A lysine on one helix of the target, a bacterial DUF6884 domain-containing protein, lies between two residues of a nanobody's CDR3, touching a threonine and pairing with an aspartate. All structures and binding effects here are predictions from computer-generated interfaces, not measurements.

Target sequence: MKRLCIIPCGKKKIWDKHSNYGPMEAKDVYISPFGKACQAYASMFFENWVILSAKHGFLRPNDIVLKNYDLAFDSKSDEVISIEKLQKQMVDKSLLQFDEIVLLAGKKHKKVVTKLSPEEMITYPLEGCKGIGYMLQRLKEAVKEEAEI

Starting nanobody, numbered sequentially: AVQLQASGGGFVQPGGSLRLSCAASGFRSSIYADGWFRQAPGKEREFVSAISWSGGSTYYADSVKGRFTISRDNSKNTVYLQMNSLRAEDTATYYCARNLFYTADSYSDESDYDVWGQGTQVTVSS

That lysine is target Lys36, and its partners are binder Thr103 and Asp105. Nearby, binder Leu100 and Phe101 cover the helical surface around target Val143, while CDR1 rests against target Ser43 and Met44. Each round modifies the template, the best design so far.

Round 1 makes S30D/I31M/D114G, and in silico, affinity declines steeply. In the template, binder Ile31 nestles among target Lys27, Gln39, Ser43 and Trp49, Ser30 grazes the surface, and Asp114 touches target Lys144. The variant cannot be placed reliably, so the damaging substitution is unknown.

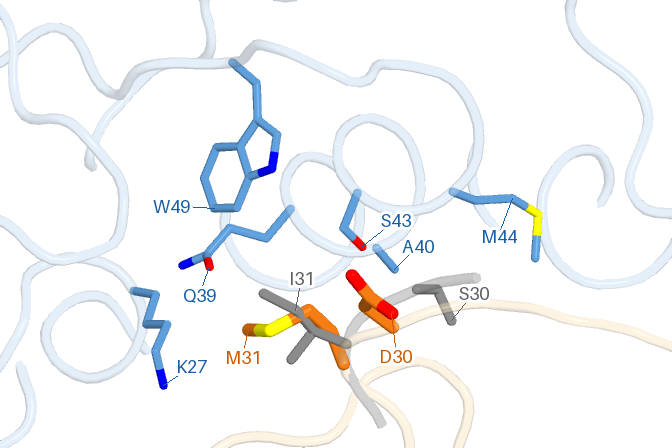
I31M and S30D near target Gln39, Ser43, Met44 and Trp49, with old side chains gray, new ones orange and target residues blue. In every panel, a dashed line is a polar contact in that particular model; the text goes by what most predictions agree on, which may be fewer bonds.

Round 2 makes G26Y/R28H/I31L, and the predicted effect on binding is an improvement. Binder Tyr26 hydrogen-bonds to target Glu146, which glycine hardly reached, and His28 settles against target Met44. Binder Leu31 loses target Gln39 but adds a backbone hydrogen bond to target Ser43. Any of these CDR1 changes may help, and all enter the template.

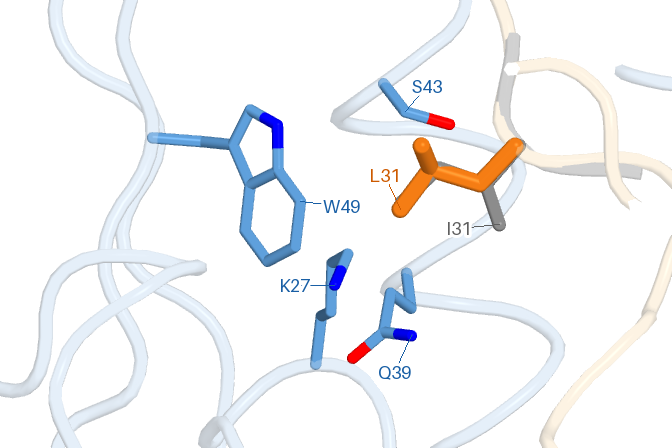
I31L among target Lys27, Gln39, Ser43 and Trp49.

In round 3, L100F/F101P/T103I yields a far looser predicted binder, with no dependable pose. Binder Leu100 and Phe101 had covered target Val143, and Thr103 had hydrogen-bonded to target Lys36. Proline removes an aromatic ring and constrains the backbone, while isoleucine lacks a hydroxyl; both are plausible costs.

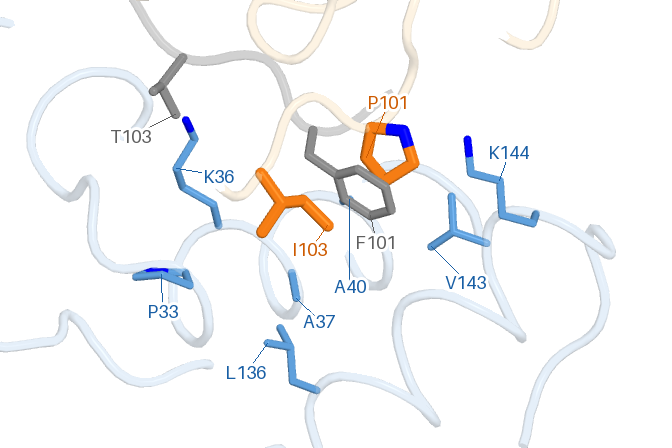
F101P and T103I near target Lys36, Ala37, Ala40 and Val143.

In round 4, L31M/A104F/S106Q greatly weakens modelled binding, again leaving the pose uncertain. Binder Ala104 had fitted against target Asp28, where a phenyl ring may lack room, although replacing the well-packed Leu31 or the peripheral Ser106 could also matter.

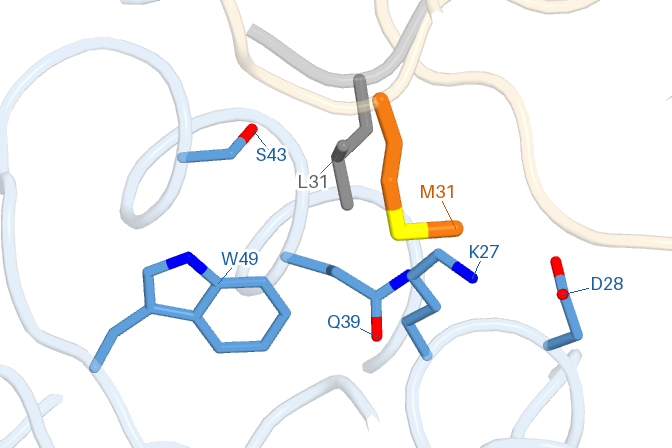
L31M, overlaid on the template's pose, near target Lys27, Ser43 and Trp49.

Round 5 tries H28R/G56S/F101Y, which on this prediction makes binding stronger. Binder Tyr101 keeps phenylalanine's contacts with target Ala37, Ala40, Lys140 and Val143, reaches Lys36, and hydrogen-bonds to the Lys140 backbone. Tyrosine seems to suit a nonpolar patch with a polar edge. The restored binder Arg28 bonds to the backbone of target Met44, while Ser56 makes no stable contact. CDR1 also trades bonds, losing Tyr26's to target Glu146 and gaining Ser29's to target Ser43. All three substitutions carry forward, their contributions unresolved.

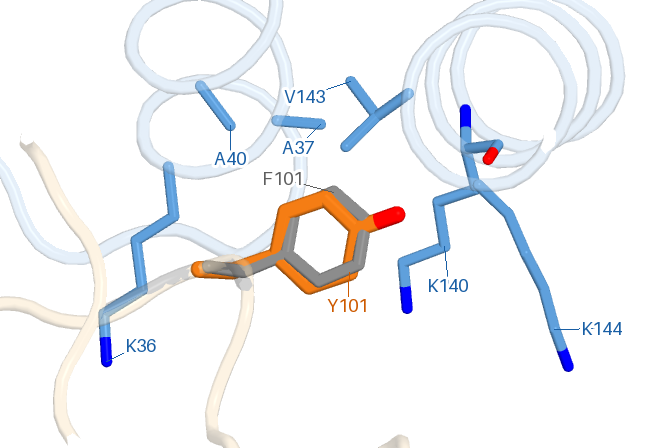
F101Y among target Lys36, Ala37, Ala40, Lys140 and Val143.

Carrying S52N/S57N/T103S in round 6, the binder is severely impaired in computed binding. Neither CDR2 position engages the target steadily, and binder Ser103 retains the bond to target Lys36. However, binder Ala104 and Asp105 lose backbone hydrogen bonds to target Asp28 and His18, respectively, suggesting a less securely seated CDR3.

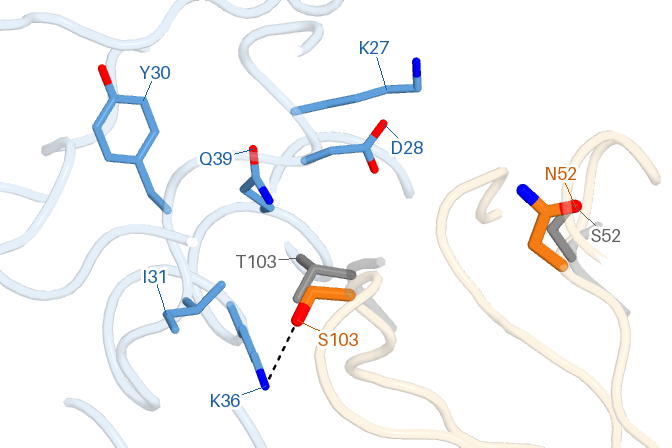
T103S and S52N, shown with target Asp28, Ile31 and Lys36.

Round 7 makes S52N/T103S/A104G, and predicted affinity falls far below the template's. Binder Ser103 now touches target Lys36 without a hydrogen bond, Gly104 gives up alanine's hold on target Asp28, and Asp105 loses target Ile14 and His18. The smaller residues may leave the loop too flexible.

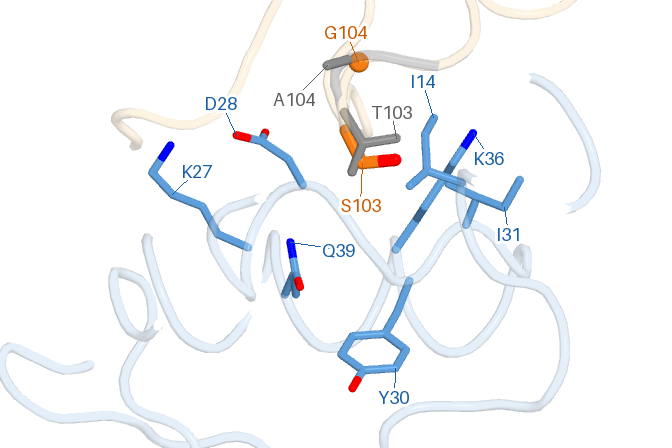
T103S and A104G near target Ile14, Asp28 and Lys36.

In round 8, the computed effect of Y26K/R28W/T103V is a reduction in binding. Binder Lys26 gains a salt bridge with target Glu146, but Trp28 loses arginine's bond to the target Met44 backbone, and Val103 cannot hydrogen-bond to target Lys36 as threonine did. Binder Phe27 and Ser29 also lose contacts. The new ion pair apparently cannot repay these losses.

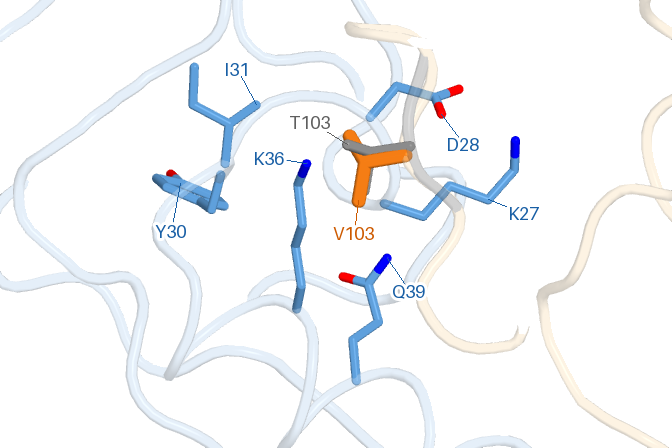
T103V near target Asp28 and Lys36.

In round 9, F27W/L31I/Y101P gives a much looser binder in the model, with no trustworthy placement. Binder Phe27 had rested on target Met44 and Glu146, and isoleucine at 31 was tolerated at the start. As in round 3, suspicion falls on proline replacing the ring at 101, though it is not tested alone.

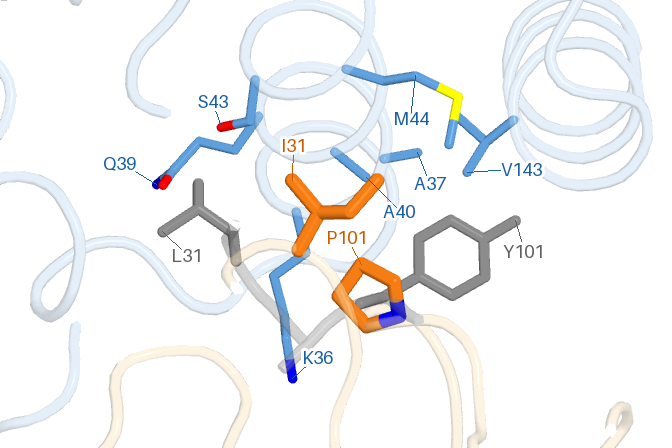
Y101P and L31I near target Ala37, Ala40, Ser43 and Val143.

In round 10, L31R weakens predicted binding. Binder Arg31 hydrogen-bonds to target Gln39 and the Lys27 backbone, but loses leucine's packing against target Trp49 and brings a positive charge close to that lysine. Repulsion and lost nonpolar contact probably outweigh the new bonds.

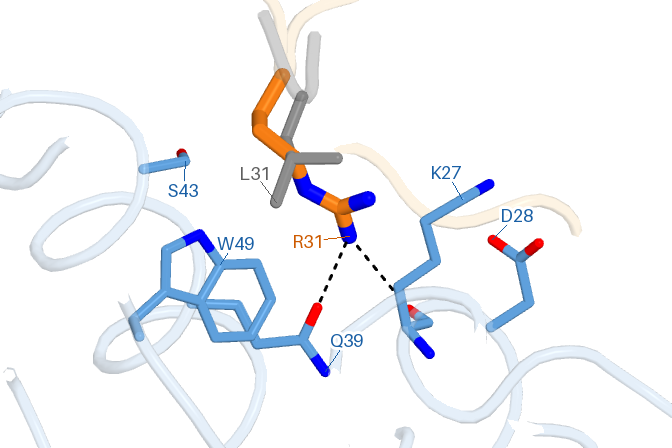
L31R among target Lys27, Gln39, Ser43 and Trp49.

Round 11 tests T103S alone, which is expected to make binding weaker. The bond to target Lys36 survives, yet binder Ala104 leaves target Asp28 and Asp105 leaves target Ile14. Threonine's extra methyl group may shape the loop for its neighbours, which could partly explain rounds 6 and 7.

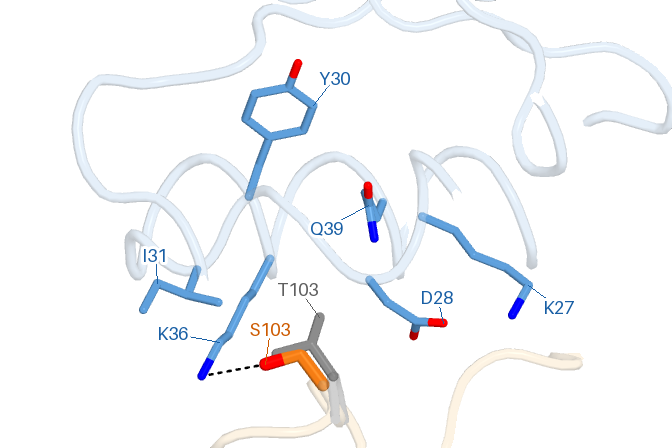
T103S near target Asp28, Ile31 and Lys36.

With F27Y/L31Y/D105I in round 12, predicted binding is badly impaired, and no reliable complex emerges. Binder Asp105 had formed salt bridges with target Lys17 and Lys36, which isoleucine cannot do. The two larger CDR1 side chains may add crowding.

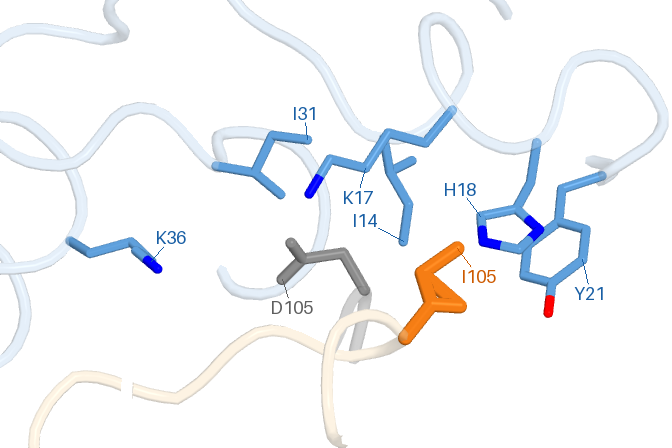
D105I near target Ile14, Lys17, His18 and Lys36.

Round 13 makes F27N/L100R/S106Y, and affinity drops sharply in silico. The binder gives up the ring that lay against target Met44, and a positive charge replaces the leucine on target Val143, near target Lys144. Both look unfavorable, but without a credible pose, neither these nor the bulkier residue at 106 can be singled out.

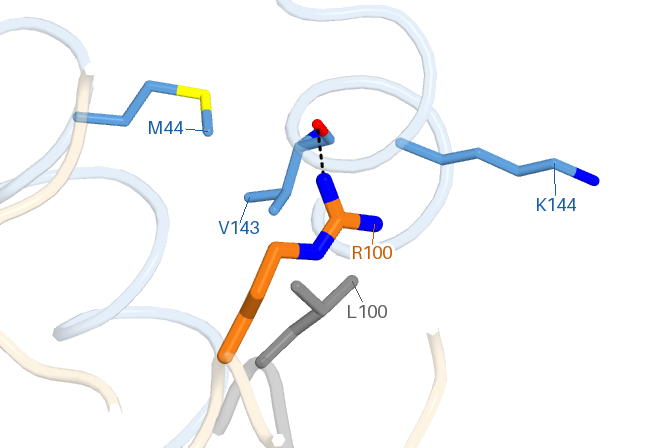
L100R near target Met44, Val143 and Lys144.

In round 14, the modelled effect of Y26A/S30I/S106M is a large reduction in binding. Binder positions 26 and 30 only skim the target before and after. Binder Met106 gains contact with target Lys36, while Asp105 loses its backbone bond to target His18. These modest changes do not explain so large a decline.

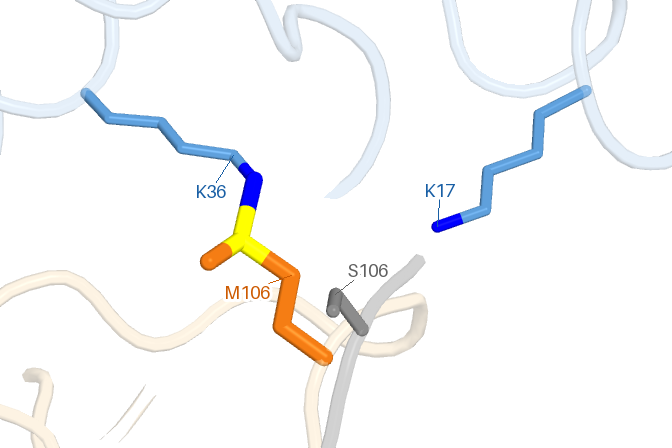
S106M near target Lys17 and Lys36.

In round 15, S52N yields a tighter predicted binder and joins the template. Neither serine nor asparagine at this CDR2 position holds a lasting target contact. The one gain is binder Leu31 touching target Lys27, so the effect is presumably indirect. Rounds 6 and 7 also contained S52N, showing how companions can mask a useful substitution.

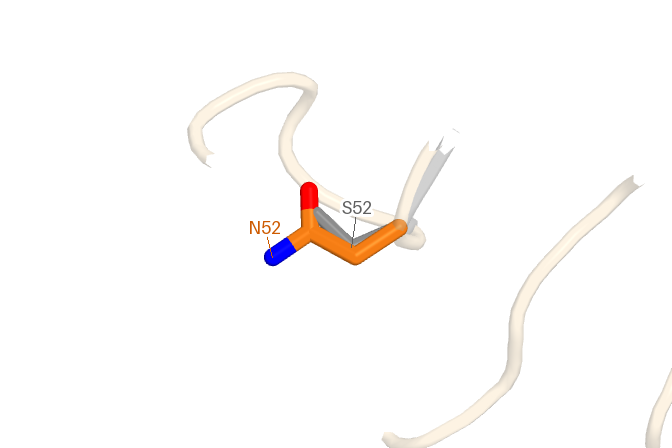
S52N, with no target residue close enough to draw.

In round 16, S29W/A104L/S106E strongly weakens computed binding and leaves the pose unresolved. Binder Ser29 had hydrogen-bonded to target Ser43, and Ala104 had sat against target Asp28. Large side chains may fit neither spot, and the glutamate's role is unclear.

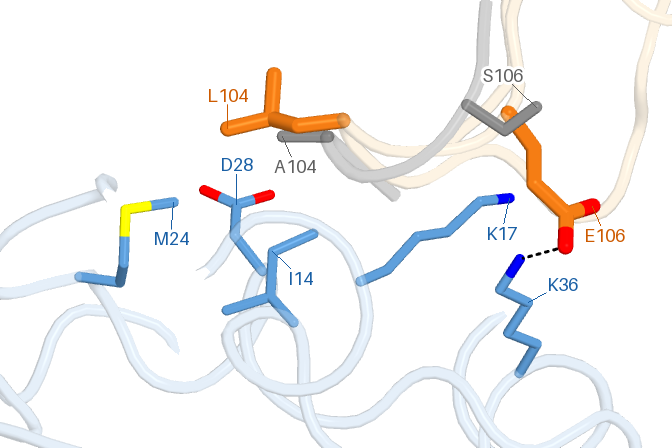
A104L and S106E near target Lys17, Asp28 and Lys36.

Round 17 tests D105L, predicted to make binding far weaker, with no convincing pose. Leucine resembles aspartate in shape but has no charge to offer target Lys17 and Lys36. This single substitution points to those salt bridges as an anchor.

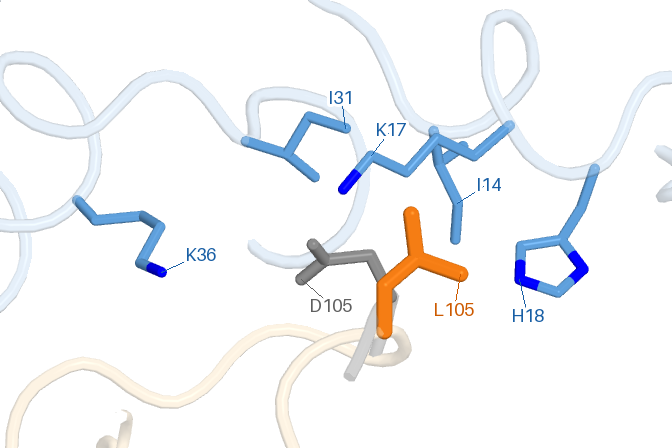
D105L near target Ile14, Lys17, His18 and Lys36.

The best design is the round 15 template. It carries G26Y/I31L/S52N/G56S/F101Y and is predicted to bind far better than the start, with a confidently modelled interface.

Final sequence: AVQLQASGGGFVQPGGSLRLSCAASYFRSSLYADGWFRQAPGKEREFVSAINWSGSSTYYADSVKGRFTISRDNSKNTVYLQMNSLRAEDTATYYCARNLYYTADSYSDESDYDVWGQGTQVTVSS

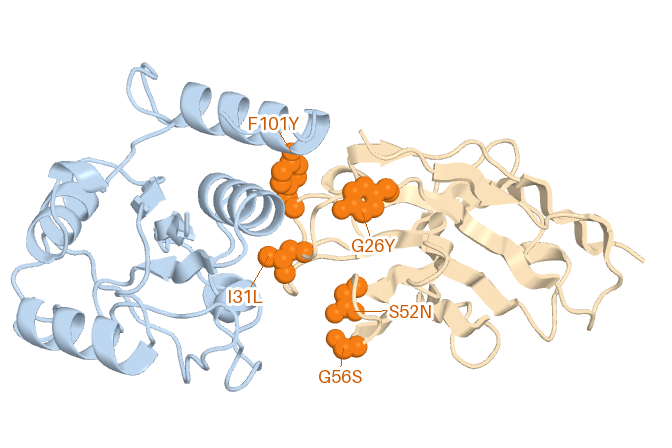
The final complex, with the target pale blue, the binder pale orange and side chains that differ from the start as orange spheres.

Against this target, the predictions favor a CDR3 with Asp105 pairing with target Lys17 and Lys36, Thr103 bonding to that same Lys36, and a small Ala104 against target Asp28. They favor nonpolar Leu100 and aromatic Tyr101 over the surface around target Val143. In CDR1, they favor an uncharged, branched side chain such as Leu31 beside target Trp49, with Phe27, Arg28 and Ser29 around target Met44. Binder Asn52 appears to help indirectly.

Single substitutions argue most directly against leucine at binder position 105, serine at 103 and arginine at 31. Combined substitutions suggest also avoiding proline at 101, a positive charge at 100, and either glycine or a bulky side chain at 104.